A helical minibinder against the β-sheet face of FabZ

The surface this binder covers is a stretch of β-sheet on FabZ, the 3-hydroxyacyl-[acyl-carrier-protein] dehydratase of Enterobacterales. Isoleucines and aromatic rings form a greasy middle, bordered by lysines, an arginine and a few acidic and amide side chains. Nobody has measured binding here: every structure and outcome is a computational prediction.

Target sequence: MNNKNCCITDINEILYTLPHRYPFILVDKVIAFKKFKFLDAIKNISINEPYFQGHFPKTPIYPGVLLLESMIQTTNILLYKSINQKNIKNKEICYLTGIDNARFKKPAFPGDQIIINSIIEKKKKCFIRFYSIAKINNKIICQAKITCMRVFKKKF

Starting binder, 76 residues: GRKEDRRQARKLTREARREFRELLKGVRTAAARRQAKRVRRAMRRARAKLKANLVEFMIAYHQLLVQMHRLEALQQ

Here is the predicted structure of the unmutated complex.
């Protein structure tokens, strides 16, 4: 199969790129990436995730706010890979400054595979606005505008 | 608002068109020519969505970016 959407970043590189850890690392793979344009990622939903204990007993439904968090983490990977993919001394961080037009169209359940498309929509000074789309089986389940501010820490 | 969204969508489309024009200069193979046709179709679809709601435009725009990236990869 000549599918160019094959995995290009595994969980180890994601853990190197993002500071998030279990139980709050919510992206499994990167499957496409173009610097400062877009990144496509996978979040698999497993019955073993701790959130299903409370959300909800007898009726496991993936929390919409965690889907949104997975979309935000995907956006973070897009930015961090775009600016410095291998420099652990990179001090640039993405402060979430806004989420707009979030729509949760369909629920996600254990066993679902979510494909997240994170797209740079607009850049203005230190602010970047991303448009994020989450899909299951190529049908949209969630969309949002995500704005972050690039912050460069001072030297040590 | 909606006016800013449409302005931005037009800007993104113009930028993509300029980038595609540059990519076309490097097309040397039958595979690249076939991929360039896919980019042209994706470009037409994105332009057709300029007056549609934002989510429809962004889906088409993402596909355009993917097809352009594939064309770029064929030219290494």
């Amino acid at each position: 199969m000549n599918n160019k959407n094959c995995c290009i970043t595994d969980i180890n590189e994601i853990l190197y790129t993002l500071p998030h850890r279990y139980p709050f690392i919510l992206v499994d793979k990167v499957i496409a990436f173009k610097k400062f344009k877009f990144l496509d990622a996978i979040k698999n939903i497993s019955i073993n995730e701790p959130y299903f204990q409370g959300h909800f007993p007898k009726t496991p439904i993936y929390p919409g706010v965690l889907l949104l968090e997975s979309m935000i983490q995907t956006t973070n990977i897009l930015l961090y890979k775009s600016i410095n993919q291998k420099n652990i001394k990179n001090k640039e961080i993405c402060y979430l400054t806004g989420i707009d037009n979030a729509r949760f169209k369909k629920p996600a359940f254990p066993g679902d595979q979510i494909i997240i498309n994170s797209i740079i929509e607009k850049k203005k000074k230190c602010f970047i606005r991303f448009y994020s789309i989450a899909k299951i089986n190529n049908k949209i389940i969630c969309q949002a505008k995500i704005t972050c501010m690039r912050v460069f820490k001072k030297k040590f | 608002g909606r006016k800013e969204d449409r302005r931005q969508a037009r800007k993104l489309t113009r930028e993509a068109r300029r980038e595609f024009r540059e990519l076309l200069k490097g097309v040397r193979t039958a595979a690249a020519r076939r991929q360039a046709k896919r980019v042209r179709r994706a470009m037409r679809r994105a332009r057709a969505k300029l007056k549609a709601n934002l989510v429809e435009f962004m889906i088409a725009y993402h596909q355009l970016l993917v097809q352009m990236h594939r064309l770029e990869a064929l030219q290494q």

The binder lays helix 3 across the sheet, from Leu54 against the target's Tyr131 to Glu72 beside the target's Lys34. Helix 1 adds mostly polar contacts around the target's Glu121 and Lys122. Each design is made from, and compared with, the best one so far, which I call the working design. Edits always refer to the binder.

The Leu65Phe/Leu74Ala change is predicted to hurt binding badly. Both positions are on helix 3, where Leu65 rests against the target's Lys37 and Phe38 and Leu74 makes no lasting contact. The variant cannot be placed reliably on the target. A ring may be too bulky at 65, but the two edits cannot be judged separately.

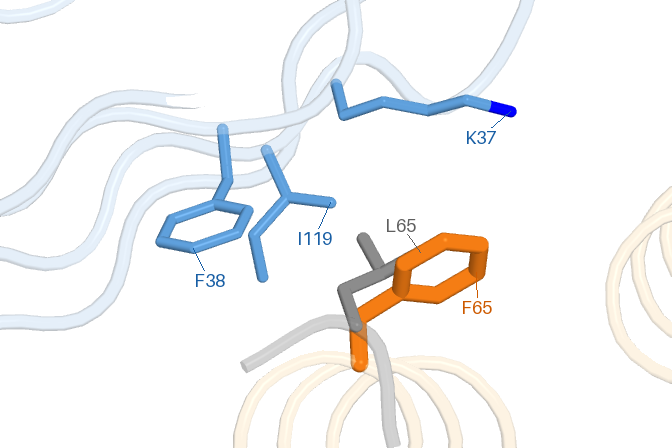
Leu65Phe beside Lys37, Phe38 and Ile119 of the target, with the old side chain gray, the new one orange and target residues blue. Here and below, any dashes link polar atoms that lie close in one sampled model; the text follows the consensus of the predictions, so the two can differ.

If His62Val is made, the binder is expected to bind far worse. His62, midway along helix 3, nestles among the target's Phe38, Asn117 and Ile119 and hydrogen-bonds to its Asp40. Valine has neither the reach nor the polar atoms for that, which may be why no convincing complex forms.

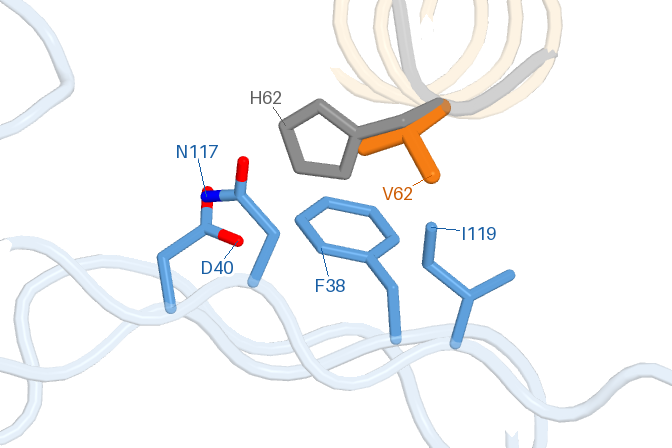
His62Val laid onto the earlier pose, with target Phe38, Asp40, Asn117 and Ile119.

One turn along the helix, Val66Tyr greatly weakens predicted binding. Valine makes a compact contact with the target's Phe38, whereas with tyrosine the binder's position becomes uncertain. I suspect there is too little room for the ring.

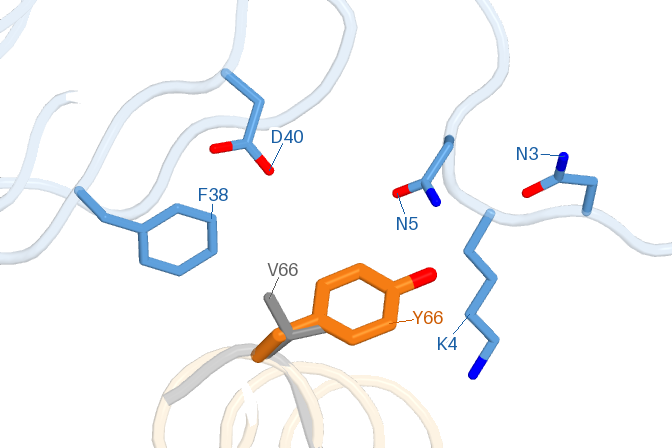
Val66Tyr superimposed on the earlier pose, near target Phe38, Asp40 and Asn3 to Asn5.

With Met58Asn installed, the model gives a much inferior binder. Met58 on helix 3 lies over the target's Ile119 and Tyr131, and the variant has no dependable pose. A short amide probably covers this nonpolar patch poorly, and it is costly to bury without a partner.

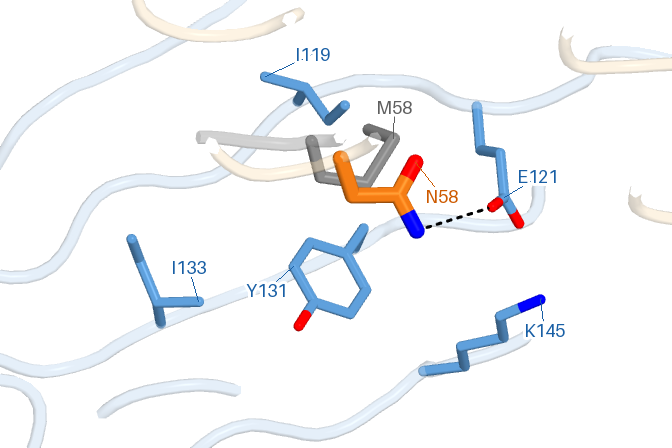
Met58Asn with target Ile119, Glu121, Tyr131 and Ile133.

When Glu4Tyr is introduced into the working design, computed binding is sharply weakened. Glu4, near the start of helix 1, forms salt bridges with the target's Lys122 and Arg129, while tyrosine finds no regular partner. Trading a negative charge for a large neutral ring seems a poor match for this basic edge.

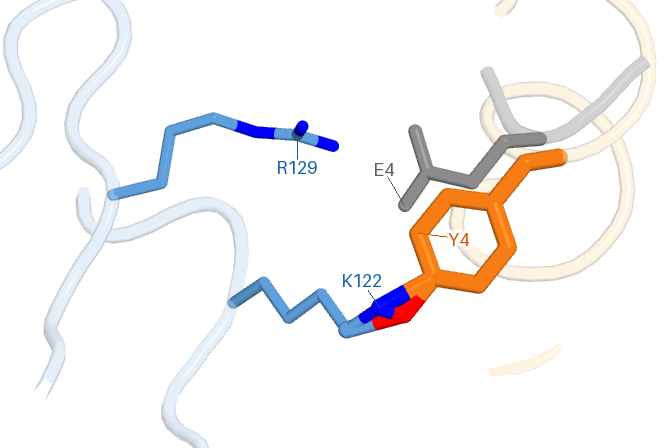
Glu4Tyr beside target Lys122 and Arg129.

The His62Tyr change does severe harm to modelled binding. The binder keeps a ring at 62, yet no longer settles on the target. Tyrosine is longer than histidine and presumably cannot both fit against the target's Phe38 and Ile119 and bond to its Asp40.

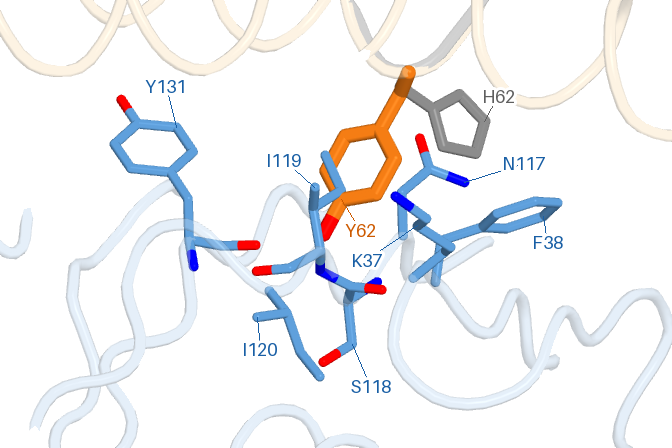
His62Tyr overlaid on the earlier pose, among target Phe38, Asn117, Ile119 and Tyr131.

If Leu12Phe is made, the binder is predicted to hold the target much less well. Leu12 on helix 1 leans on the target's Glu121, and the phenylalanine variant has no trustworthy placement. Crowding is plausible, though the contacts do not establish it.

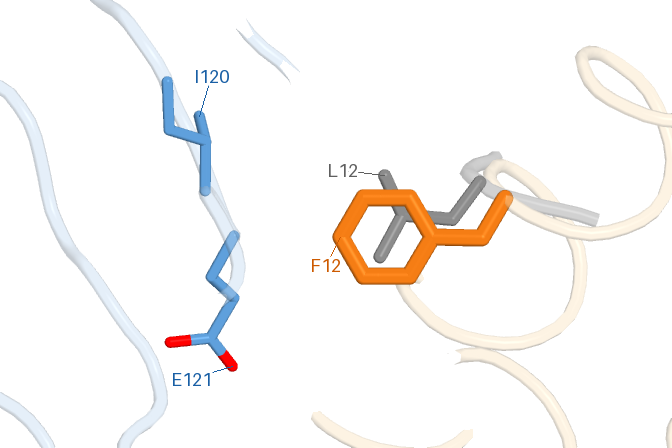
Leu12Phe next to target Ile120 and Glu121.

On helix 3, Ile59Asn strengthens predicted binding. Isoleucine touches only the target's Ile140. Asparagine keeps that contact and adds a hydrogen bond to the target's Lys135, so an amide appears to suit this border between greasy and charged surface. This becomes the working design.

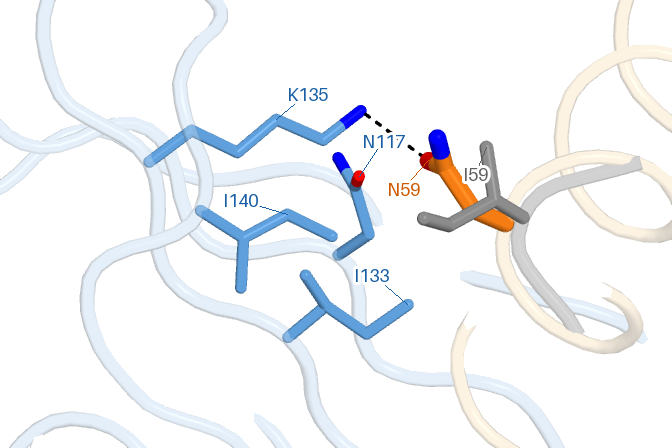
Ile59Asn with target Asn117, Ile133, Lys135 and Ile140.

With Glu4Ala/Glu72Pro installed, the binder is expected to prove far inferior. In the working design Glu4 pairs with the target's Arg129 and Glu72 with its Lys34, at opposite ends of the interface. Both charges go, and no clear pose remains. Proline may also distort the end of helix 3, but neither edit can take the blame alone.

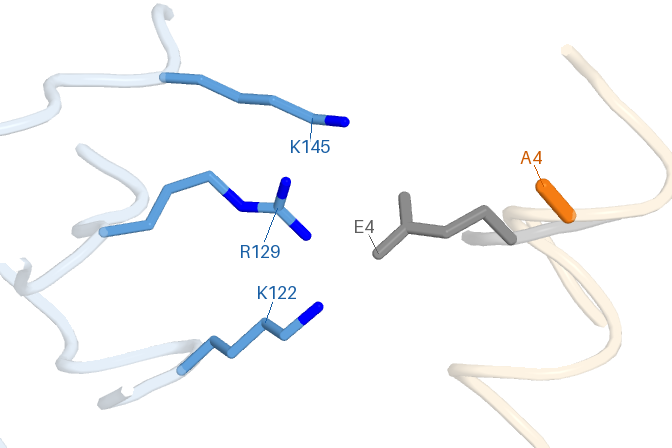
Glu4Ala laid onto the earlier pose, near target Lys122, Arg129 and Lys145.

When Met58Phe/Glu72Ala is introduced, predicted binding falls steeply. Met58 fits against the target's Ile119, Glu121 and Tyr131, and Glu72 pairs with its Lys34, but the variant docks unconvincingly. A rigid ring may fit less well than flexible methionine, the missing salt bridge may matter, or both.

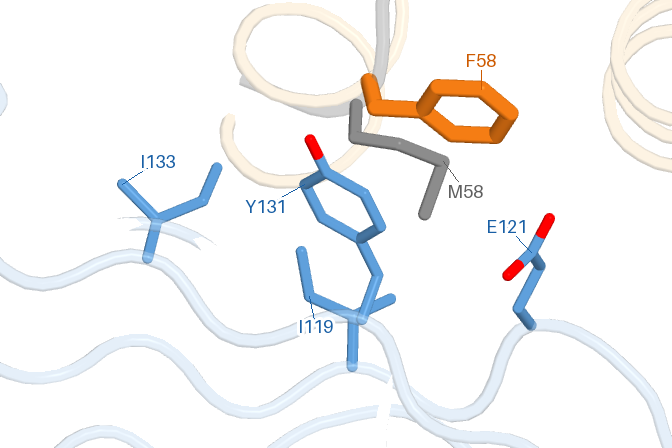
Met58Phe superimposed on the earlier pose, with target Ile119, Glu121, Tyr131 and Ile133.

The Met58Ser/Asn59Trp change is computed to hurt binding heavily. Serine is too small to cover what methionine does, and tryptophan replaces the amide that bonds to the target's Lys135. Either could explain why the model cannot seat this binder.

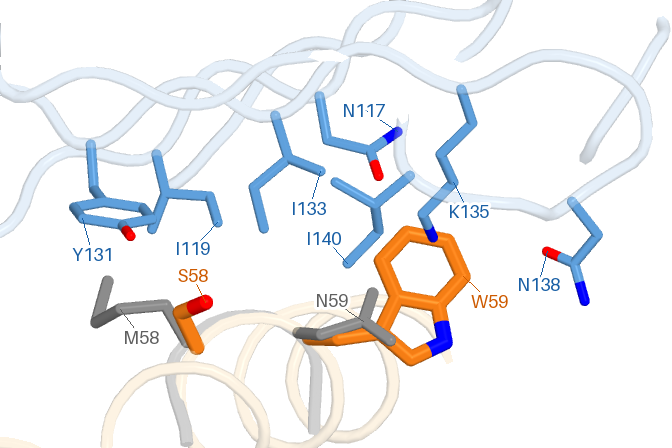
Met58Ser/Asn59Trp overlaid on the earlier pose, with target Ile119, Tyr131, Lys135 and Ile140.

If Ala73Lys is made, the prediction is for much poorer binding. Ala73, late in helix 3, has no persistent contact with the target, yet the variant loses its defined pose. The contacts do not explain this result.

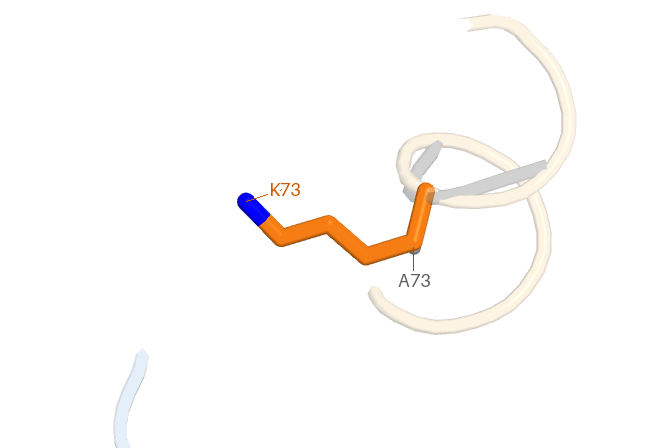
Ala73Lys laid onto the earlier pose, with no target residue close enough to draw.

Where the loop enters helix 3, Asn53Pro/Leu54Phe strengthens modelled binding. Leu54 meets only the target's Tyr131, while phenylalanine also reaches its Glu121 and Lys145. Position 53 stays off the target before and after, though proline could stiffen the loop. The broader packing is an attractive explanation, but the gain belongs to the pair, and both edits join Ile59Asn in the working design.

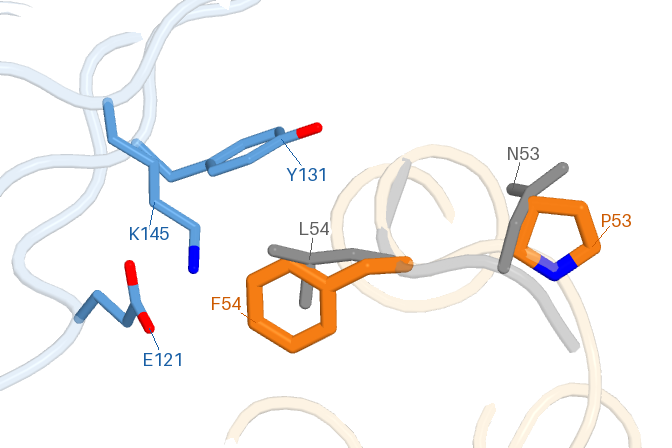
Asn53Pro/Leu54Phe with target Glu121, Tyr131 and Lys145.

With Glu4Asp installed, the binder is predicted to be about equivalent. The shorter acid no longer holds the salt bridges to the target's Lys122 and Arg129, so these look dispensable, at least in this background. Unlike tyrosine, aspartate may still attract the basic edge from a distance. The working design keeps Glu4.

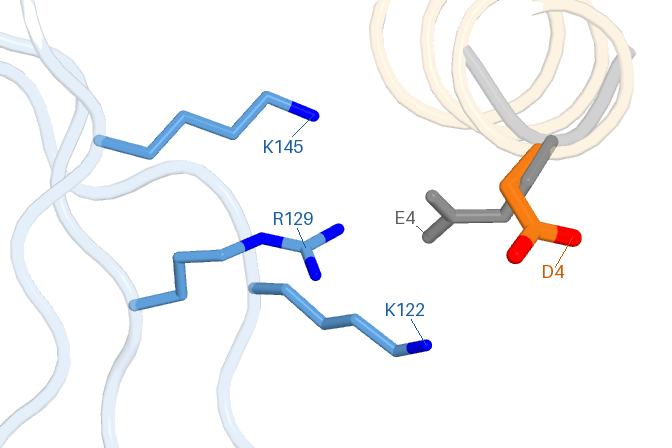
Glu4Asp near target Lys122, Arg129 and Lys145.

When Gln8Arg/Val55Ala is introduced, expected binding is weakened. On helix 1, arginine loses Gln8's hydrogen bond to the backbone of the target's Glu121 and brings positive charge close to its Lys122 and Arg129. The binder's Glu4 also loses its bridge to that lysine. On helix 3, Ala55 still meets the target's Tyr131 and Gln143 but falls short of its Ile133. Both repulsion and thinner packing could contribute.

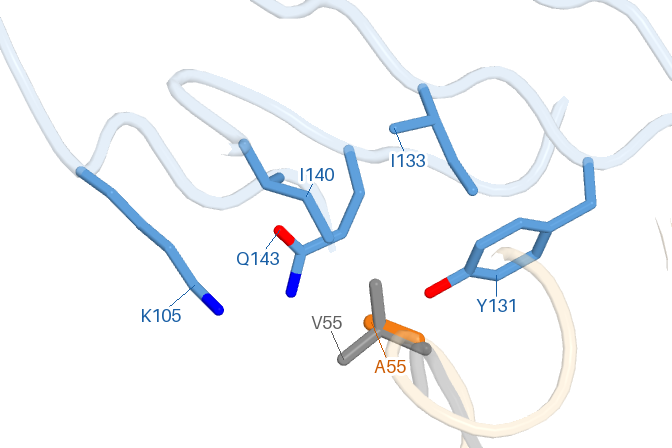
Val55Ala among target Tyr131, Ile133, Ile140 and Gln143.

The Val66His/Glu72Gln change hurts predicted binding. His66 stays against the target's Phe38 and gains a hydrogen bond to its Asp40, while Gln72 reduces the salt bridge with its Lys34 to a hydrogen bond. Elsewhere, the binder's Leu12, Asn59 and His62 lose their packing against the target's Glu121, Ile140 and Asp40, respectively. The new bond apparently does not repay these losses.

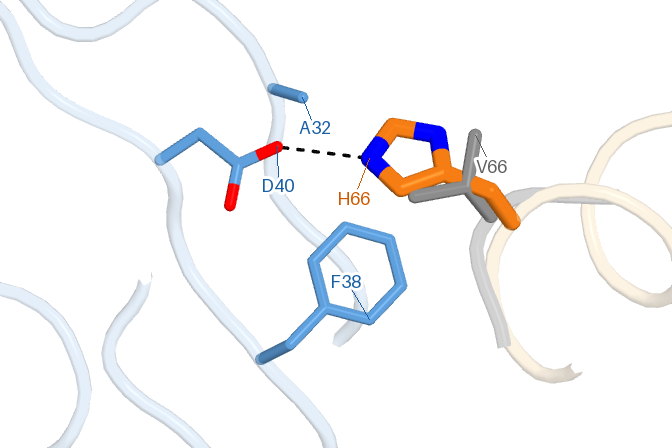
Val66His beside target Ala32, Phe38 and Asp40.

If Gln8Ser/Glu72Arg is made, the binder is expected to bind far more weakly. Ser8 still touches the target's Glu121 but gives up the backbone hydrogen bond and the contact with its Lys122. Arg72 faces the target's Lys34 with a like charge, probably turning attraction into repulsion. The binder's Asn59 and His62 again lose some packing, and its His69 lets go of the backbone of the target's Phe33, suggesting a wider loosening.

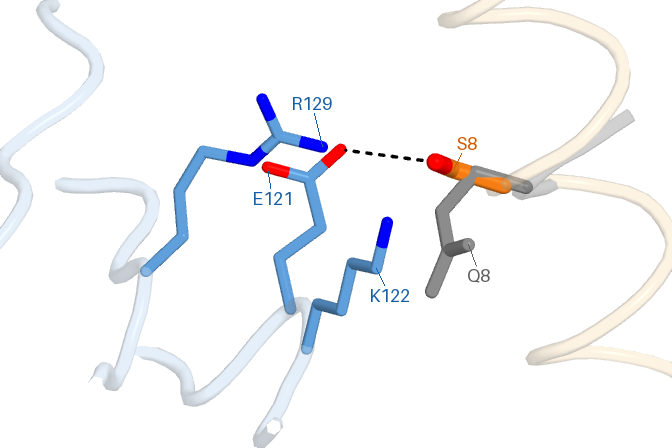
Gln8Ser with target Glu121, Lys122 and Arg129.

The best design of the series carries Asn53Pro/Leu54Phe/Ile59Asn. It ranks far above the start in predicted binding, and its interface is modelled with confidence.

Final sequence: GRKEDRRQARKLTREARREFRELLKGVRTAAARRQAKRVRRAMRRARAKLKAPFVEFMNAYHQLLVQMHRLEALQQ

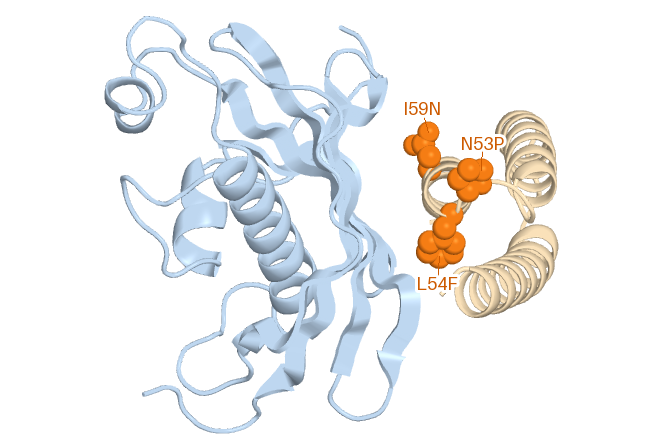
The whole final complex, with the target pale blue, the binder pale orange and the side chains that differ from the start as orange spheres.

The predictions favor a binder whose helix 3 fits the sheet closely: flexible, nonpolar Met58 over the target's Ile119 and Tyr131, His62 bonding to its Asp40, and modestly sized Leu65 and Val66 against its Phe38. They prefer an amide at binder position 59, within reach of the target's Lys135, and Pro53 together with aromatic Phe54 at the head of the helix, followed by Val55. Around the rim they favor acids at binder positions 4 and 72 facing the target's basic residues, and Gln8 bonding to its backbone, although the evidence for 8, 55, 65 and 72 comes only from paired edits. They argue against bulky rings at binder positions 4, 12 and 66, valine or tyrosine at 62, a small polar residue at 58, and positive charge at 73 and probably at 8 and 72.